Client: The target is a C-type lysozyme inhibitor domain-containing protein from Acinetobacter: MKYFLSLTLLVLAMTGCTSSPKTETLQDKATRNTSADTQVLKFSGPNGLLIFLKSSDNFETALMTDNSGMVYRLKQTVAGSGIRLANNNGVSIHFKRGEGVVEFVKDQPISITEVK

The starting nanobody, numbered sequentially along its chain, is: QVQLQESGGGLVQAGGSLRLSCAKSGRTFEVLAMGWFRQAPGKEREFVAAINSVIDSINYADSVKGRFTILRDKGMNTAYLQMNSLEPEDTAVYYCAAHLLSRRSGGIYRFWGQGTQVTVSS

The predicted pose of the binder on its target:
């Protein structure tokens, strides 16, 4: 009974404001970083492929999207040179000085070139 | 749970118009991209149109440019496909697809609708 009343108080504490403010605070923090340093790189590849790489943290993380609206969240990984970003599903992009490679399937590289 | 629900399909004569709608249920996800694909009998599913909010762009397949227009209703999480000057070759099941960002996990999830039939008679 007393334990159940404590759960009822948790439901009242779901005055949900805590969740909303916390979520908005985290969102505001992420949004502030995004607004401060947002960069978008555009790449072209074969057969009309267009790739966009958007980052707000100097490519520590990025969203990669293509001209059909596919979207991938990628994180920077260790690379000998240039910048490499990847996810856990075999998707990666690696570029240096406007030249690069994207893989939508692990070990199937597609050559890409940065476009202004 | 997120669901995408298409509507507006049907039978139309060549040269006619239809407007498809795709409504996203659920409010815990941010829409990164939303669009339309289609699959004709005996063919692979193909891209038709998408609104990409990551880069604030709209893109169309070459076969529908100038005839189809994709729109999104702000605040209702609904995408529309206005299809004009329909041809028999446009006959297909049209699928809505969305890429959604979970604010909680940061994961990106792709959802597909069940599809709506569009039949264009000659």
């Amino acid at each position: 009974m007393k334990y159940f009343l404590s759960l009822t108080l948790l439901v009242l504490a779901m005055t949900g404001c805590t969740s909303s403010p916390k979520t908005e605070t985290l969102q505001d923090k992420a949004t502030r970083n995004t607004s401060a340093d947002t960069q978008v790189l555009k790449f072209s590849g074969p057969n009309g492929l267009l790739i966009f790489l958007k980052s707000s943290d100097n490519f520590e993380t990025a969203l990669m999207t293509d001209n059909s609206g596919m979207v991938y969240r990628l994180k920077q990984t260790v690379a000998g040179s240039g910048i490499r970003l990847a996810n856990n599903n075999g998707v990666s992009i690696h570029f240096k000085r406007g030249e690069g490679v994207v893989e939508f399937v692990k070990d199937q590289p597609i050559s890409i070139t940065e476009v202004k | 749970q997120v669901q995408l629900q298409e509507s507006g399909g049907g039978l139309v004569q060549a040269g006619g118009s239809l407007r498809l709608s795709c409504a996203k249920s659920g409010r815990t996800f941010e829409v990164l991209a939303m669009g339309w694909f289609r699959q004709a009998p005996g063919k692979e599913r193909e891209f038709v149109a998408a609104i990409n909010s990551v880069i604030d762009s709209i893109n169309y397949a070459d076969s529908v440019k100038g005839r189809f227009t994709i729109l999104r209703d702000k605040g209702m999480n609904t995408a529309y496909l206005q299809m004009n000057s329909l041809e028999p070759e446009d006959t297909a099941v049209y699928y809505c697809a969305a890429h959604l960002l979970s604010r909680r996990s940061g994961g990106i999830y792709r959802f597909w609708g069940q599809g709506t039939q569009v039949t264009v008679s000659s």

Consultant: All structures and outcomes here are computed predictions, not laboratory measurements.

Client: The first mutant changes the nanobody's isoleucine 55 to valine and arginine 103 to serine. Ile55, in CDR2, rests against the target's Phe52 and Thr65, while Arg103, in CDR3, has no stable contact. What happens?

Consultant: It is expected to be a much weaker binder, with no reliable pose. Valine may be too short to reach those partners, but either mutation could be responsible. The starting design remains the template, the best so far.

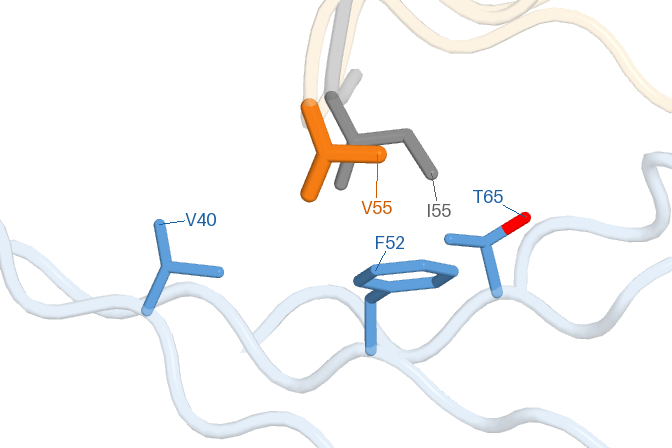
Isoleucine 55 to valine near the target's Val40, Phe52 and Thr65, with the old side chain gray, the new one orange and target residues blue. The close-ups each come from a single predicted structure, whose polar contacts are dashed; only those that persist from model to model count as bonds in the text.

Client: What about asparagine 52 to leucine? This CDR2 asparagine hydrogen-bonds to the target's Thr65.

Consultant: Expect a far weaker binder than the template. The model cannot place it with confidence. Leucine is similar in size but has no polar group, so the lost hydrogen bond is the likely cause.

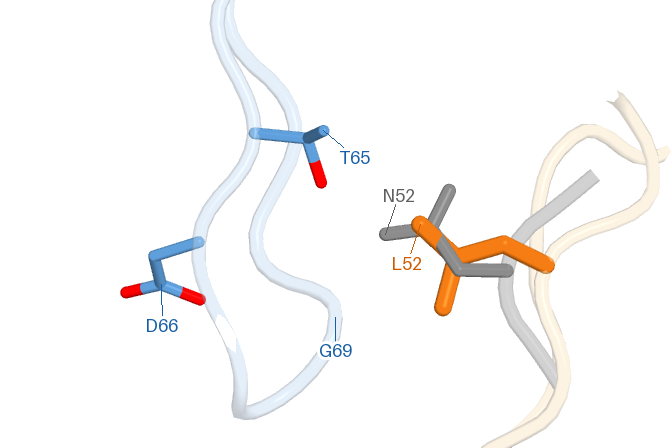
Asparagine 52 to leucine, laid onto the template's pose, with the target's Thr65, Asp66 and Gly69.

Client: And isoleucine 108 to glutamine? In CDR3, Ile108 lies against the target's Val71 and Arg73.

Consultant: This mutant is predicted to bind much more weakly, and its position is uncertain. A polar amide probably suits the greasy surface of Val71 and the hydrocarbon stem of Arg73 poorly.

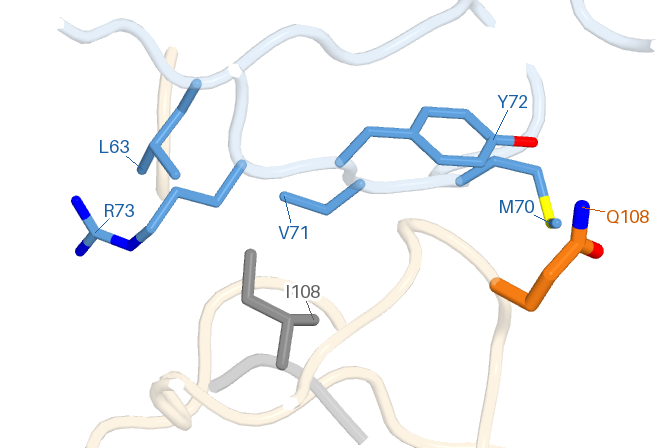
Isoleucine 108 to glutamine, laid onto the template's pose, with the target's Val71, Tyr72 and Arg73.

Client: Suppose we change isoleucine 108 to valine and arginine 110 to valine. Besides the Ile108 contacts, that involves CDR3's Arg110 leaning on the target's Met70.

Consultant: A weaker binder is expected. The pose moves, and the nanobody's Leu32 picks up the target's Leu63. Val108 keeps both partners, but Val110 has no lasting contact. Losing Met70 may be the cost, though the smaller residue at 108 could contribute.

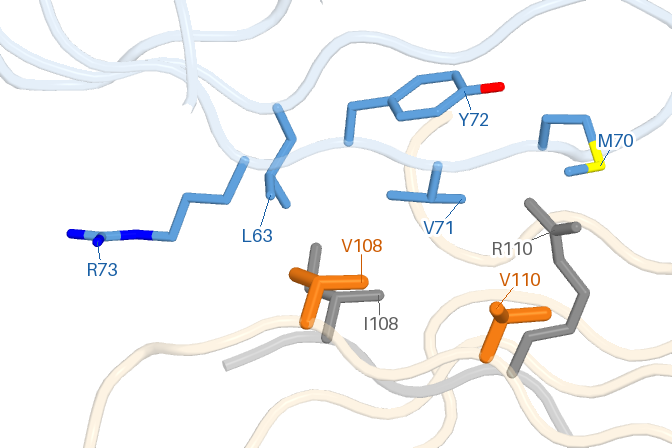
Isoleucine 108 to valine and arginine 110 to valine, with the target's Met70, Val71 and Arg73.

Client: How about valine 54 to isoleucine with arginine 110 to leucine? Arg110 touches the target's Met70. Val54, in CDR2, nestles among the target's Lys54, Leu63, Thr65 and Val71, and makes a backbone hydrogen bond to that lysine.

Consultant: The pair is expected to make a much weaker binder, with no dependable pose. Isoleucine may crowd a snug site, and leucine lacks arginine's reach, but I cannot separate their effects.

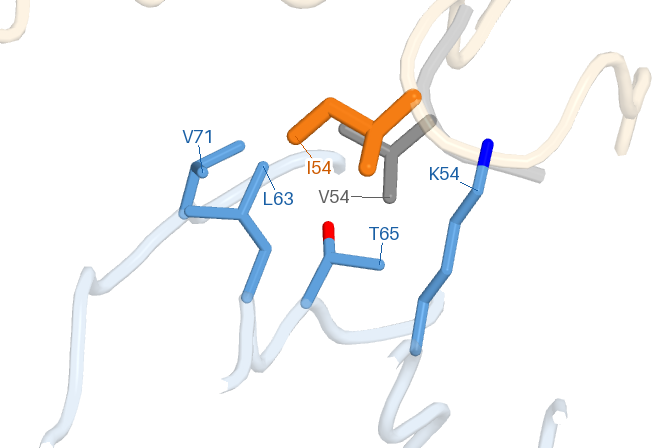
Valine 54 to isoleucine, with the target's Lys54, Leu63, Thr65 and Val71.

Client: What does histidine 99 to isoleucine do? This CDR3 histidine hydrogen-bonds to the backbone of the target's Gly69 and sits against its Met70 and Val71.

Consultant: Predicted binding is far weaker, and no convincing complex emerges. Isoleucine offers a nonpolar surface, but the site seems to want histidine's flat ring and ability to donate a hydrogen bond.

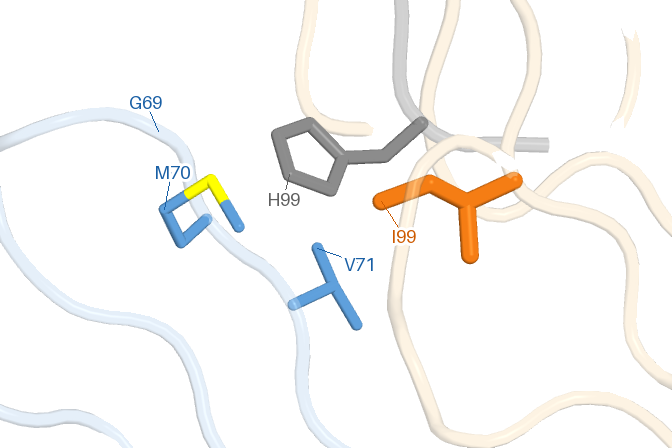
Histidine 99 to isoleucine, with the target's Gly69, Met70 and Val71.

Client: And leucine 101 to aspartate? Leu101, in CDR3, only grazes the target's Arg73.

Consultant: That mutant is expected to be a stronger binder. The pose adjusts, and Asp101 forms a salt bridge with Arg73. Trading a marginal nonpolar contact for a pair of opposite charges probably explains the gain. This becomes the template.

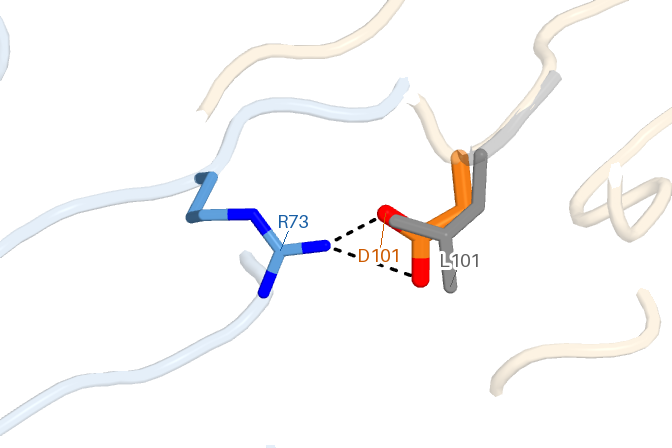
Leucine 101 to aspartate beside the target's Arg73, with the old binder laid onto the new pose.

Client: On that template, take valine 54 to methionine and serine 57 to aspartate. Val54 still meets the target's Lys54, Leu63, Thr65 and Val71, while Ser57, in CDR2, has no regular partner.

Consultant: We should expect a much weaker binder, without a trustworthy pose. Methionine may be too long for the space valine fills, although the new charge at 57 could also be responsible.

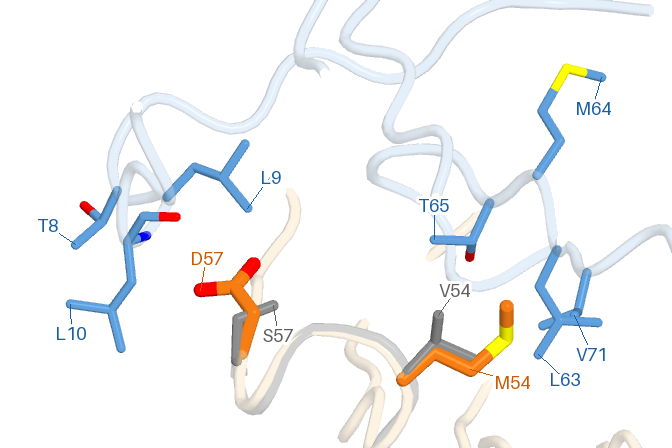
Valine 54 to methionine and serine 57 to aspartate, laid onto the template's pose, with target residues including Leu9, Leu63, Thr65 and Val71.

Client: What about arginine 103 to proline? The arginine makes no consistent contact with the target.

Consultant: On this template, it is expected to be a far weaker binder, and its placement is unresolved. The contacts don't explain that. Proline restricts the backbone and might disturb this version of CDR3.

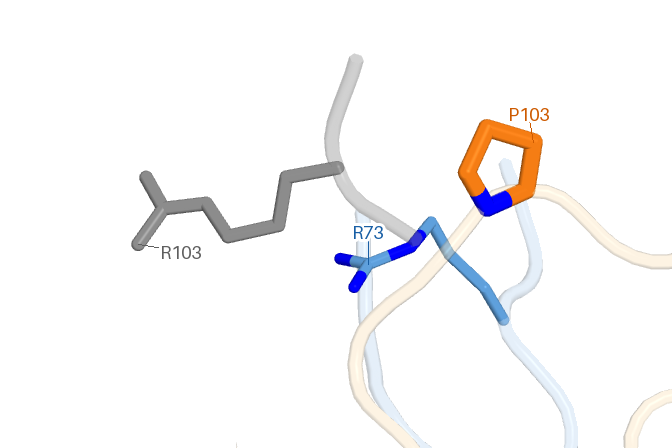
Arginine 103 to proline, laid onto the template's pose, with the target's Arg73.

Client: Consider isoleucine 55 to proline with histidine 99 to phenylalanine. Ile55 touches the target's Phe52 and Thr65, and His99 now just lies against its Met70 and Val71.

Consultant: Much weaker binding is predicted, with no settled pose. Proline could distort CDR2, and phenylalanine keeps a ring but lacks histidine's polar nitrogens. Either might account for it.

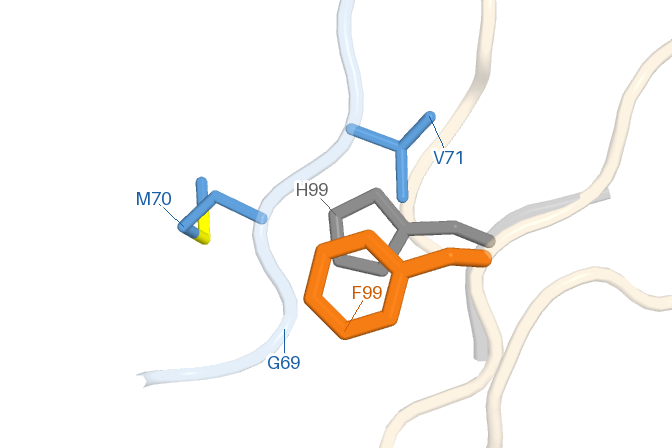
Histidine 99 to phenylalanine, laid onto the template's pose, with the target's Gly69, Met70 and Val71.

Client: And histidine 99 to glutamate alone, at the same contact with the target's Met70 and Val71?

Consultant: It too is expected to be a much weaker binder that the model cannot position reliably. A negative charge probably fits badly beside those nonpolar side chains. Since isoleucine also fares poorly, histidine's blend of shape and polarity seems to matter.

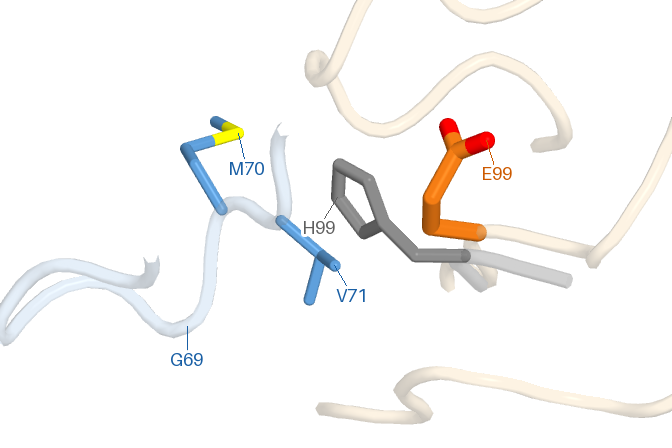
Histidine 99 to glutamate, with the target's Gly69, Met70 and Val71.

Client: What of serine 57 to phenylalanine? The serine has no persistent target contact.

Consultant: The prediction is a far weaker binder with an uncertain pose. No lost contact accounts for it. The ring may crowd its surroundings, or CDR2 may need a small, neutral residue here.

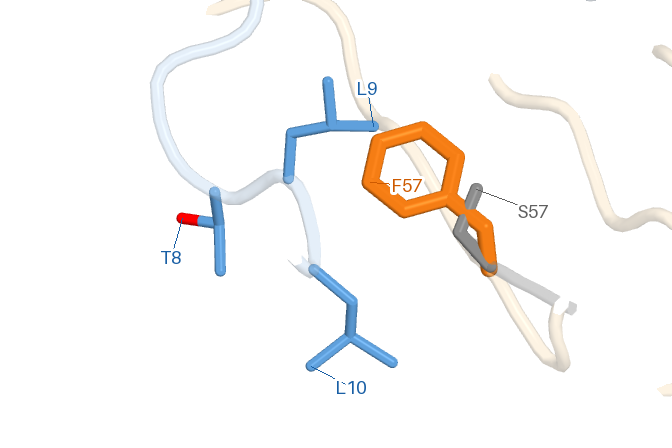
Serine 57 to phenylalanine, laid onto the template's pose, with the target's Thr8, Leu9 and Leu10.

Client: Now serine 105 to threonine with glycine 107 to aspartate. Both are in CDR3, and neither holds a contact with the target.

Consultant: Together they are expected to give a stronger binder. Neither new residue gains a stable partner, and as the pose shifts, the nanobody's Ile108 loses a contact with the target's Tyr72. The contacts therefore don't explain the gain. Both replacements are less flexible and may steady the loop, but neither can be credited alone. The template now carries both, along with Asp101.

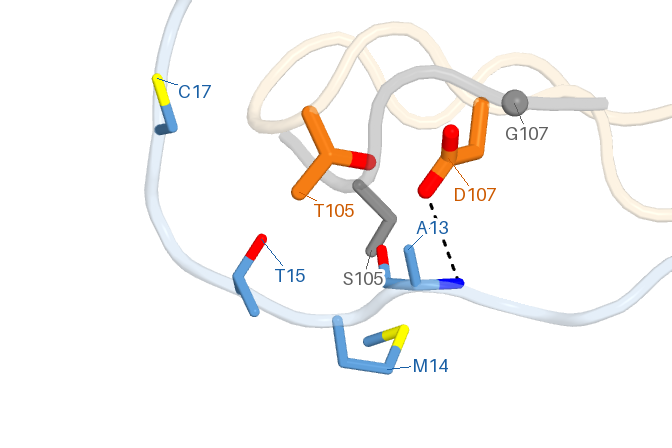
Serine 105 to threonine and glycine 107 to aspartate, with the target's Ala13, Met14, Thr15 and Cys17 and the old binder laid onto the new pose.

Client: What does arginine 103 to proline do on this template? Arg103 still has no stable partner.

Consultant: Here it is expected to bind about as well as the template, which stays unchanged. Pro103 makes no lasting contact, the pose moves, and Ile108 regains the target's Tyr72. The contrast with the earlier result suggests that tolerance for proline depends on the rest of the loop.

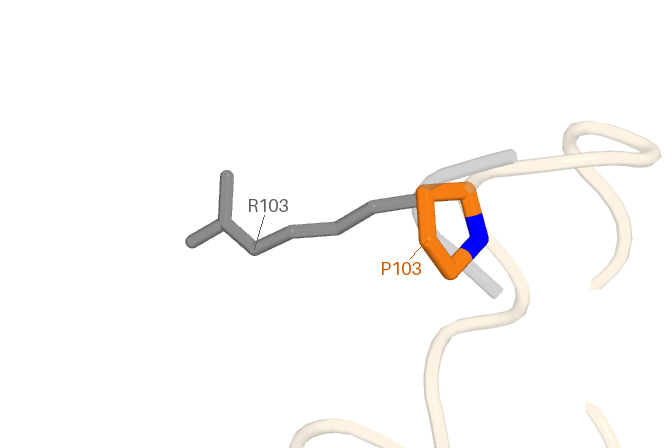
Arginine 103 to proline, with no target residue close enough to be drawn.

Client: And valine 54 to isoleucine by itself? Val54 retains its backbone hydrogen bond to the target's Lys54 and its contacts with that lysine, Leu63, Thr65 and Val71.

Consultant: This is expected to be a weaker binder. Isoleucine preserves all those interactions, but the pose shifts. Its extra carbon probably makes for a less comfortable fit in a site sized for valine.

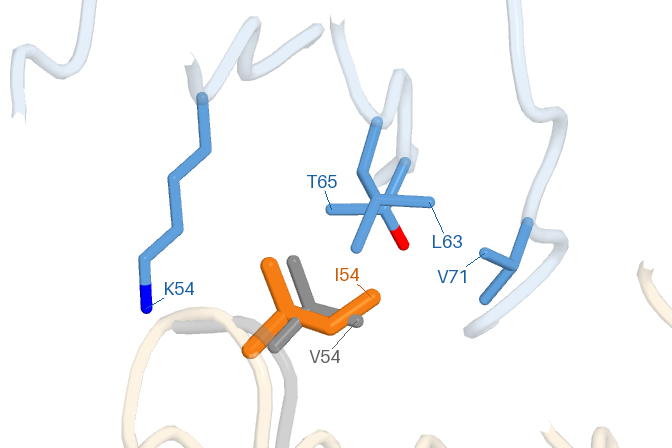
Valine 54 to isoleucine, with the target's Lys54, Leu63, Thr65 and Val71.

Client: How about leucine 32 to tyrosine with arginine 110 to isoleucine? Leu32, in CDR1, touches the target's Val71, and Arg110 its Met70.

Consultant: A much weaker binder is expected, with no credible pose. Tyrosine may be too bulky, or isoleucine too short to reach Met70. Every mutant replacing Arg110 so far fares worse, but each includes another mutation.

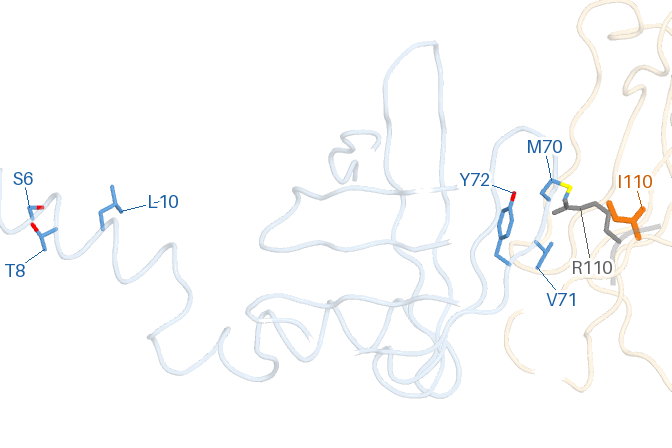
Arginine 110 to isoleucine, with target residues including Met70, Val71 and Tyr72.

Client: What about alanine 33 to methionine? This CDR1 alanine sits against the target's Gly69.

Consultant: It is predicted to be a weaker binder. Met33 still touches Gly69, but the pose changes. Ile108 gains the target's Tyr72 and Arg110 hydrogen-bonds to the backbone of its Val71, while His99 loses the bond to the Gly69 backbone that it makes in this template. The longer side chain probably disrupts a close approach, and the added contacts don't compensate.

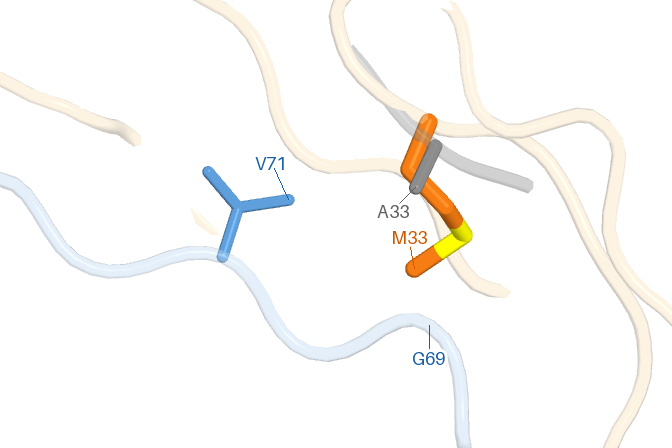
Alanine 33 to methionine, with the target's Gly69 and Val71.

Client: And aspartate 107 to glycine with tyrosine 109 to alanine? Neither CDR3 residue has a steady partner on the target.

Consultant: That mutant is expected to be a weaker binder. In a shifted pose, Gly107 brushes the target's Arg73, Ile108 picks up its Tyr72, and Ala109 makes no lasting contact. A looser loop is plausible, but the paired mutation prevents crediting Asp107 with the earlier gain.

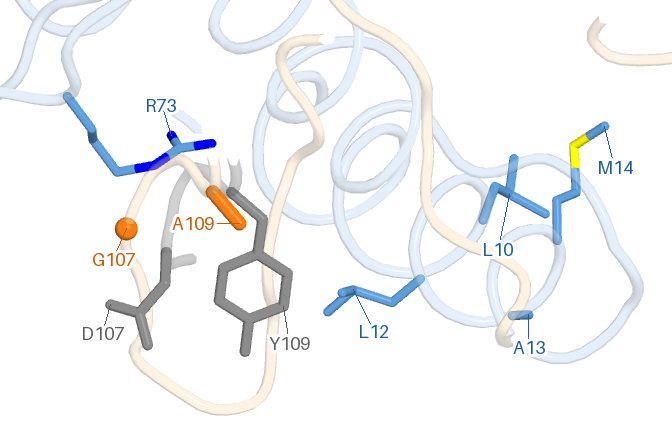
Aspartate 107 to glycine and tyrosine 109 to alanine, with target residues including Leu12, Met14 and Arg73.

Client: Which design is best overall?

Consultant: The one combining leucine 101 to aspartate, serine 105 to threonine and glycine 107 to aspartate. It is expected to be a much stronger binder than the start, with moderate confidence in its interface. Its sequence is: QVQLQESGGGLVQAGGSLRLSCAKSGRTFEVLAMGWFRQAPGKEREFVAAINSVIDSINYADSVKGRFTILRDKGMNTAYLQMNSLEPEDTAVYYCAAHLDSRRTGDIYRFWGQGTQVTVSS

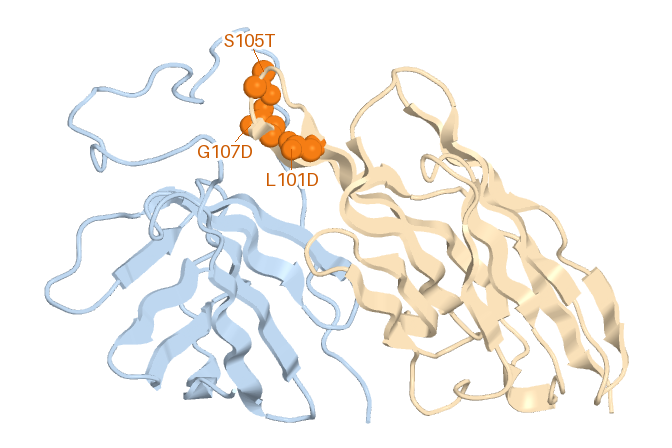
The whole final complex, with the target pale blue, the binder pale orange and side chains that differ from the start as orange spheres.

Client: So what does this target want from a binder?

Consultant: The predictions favor a close fit over its strands. In CDR2, that means a compact Val54 among the target's Lys54, Leu63, Thr65 and Val71, and a polar Asn52 bonding to Thr65. The best design also keeps Ile55 against the target's Phe52, Asn59 bonded to the backbone of its Asn67, and framework Phe37 and Phe47 against its Ser68.

Along the target's Gly69 to Arg73, the predictions favor a small Ala33, the polar ring of His99, a nonpolar Ile108 and an acidic residue at 101 to pair with Arg73, which the backbone of the nanobody's Gly106 also binds. Leu32, Arg110 and the Thr105 and Asp107 pair are worth retaining, though their individual contributions are unresolved.

They argue against extra bulk at nanobody positions 33, 54 and 57, removing the hydrogen bond at 52, a polar amide at 108, or replacing His99. They also caution against treating residues without target contacts as free to change, since their effects can be large and can depend on the surrounding loop.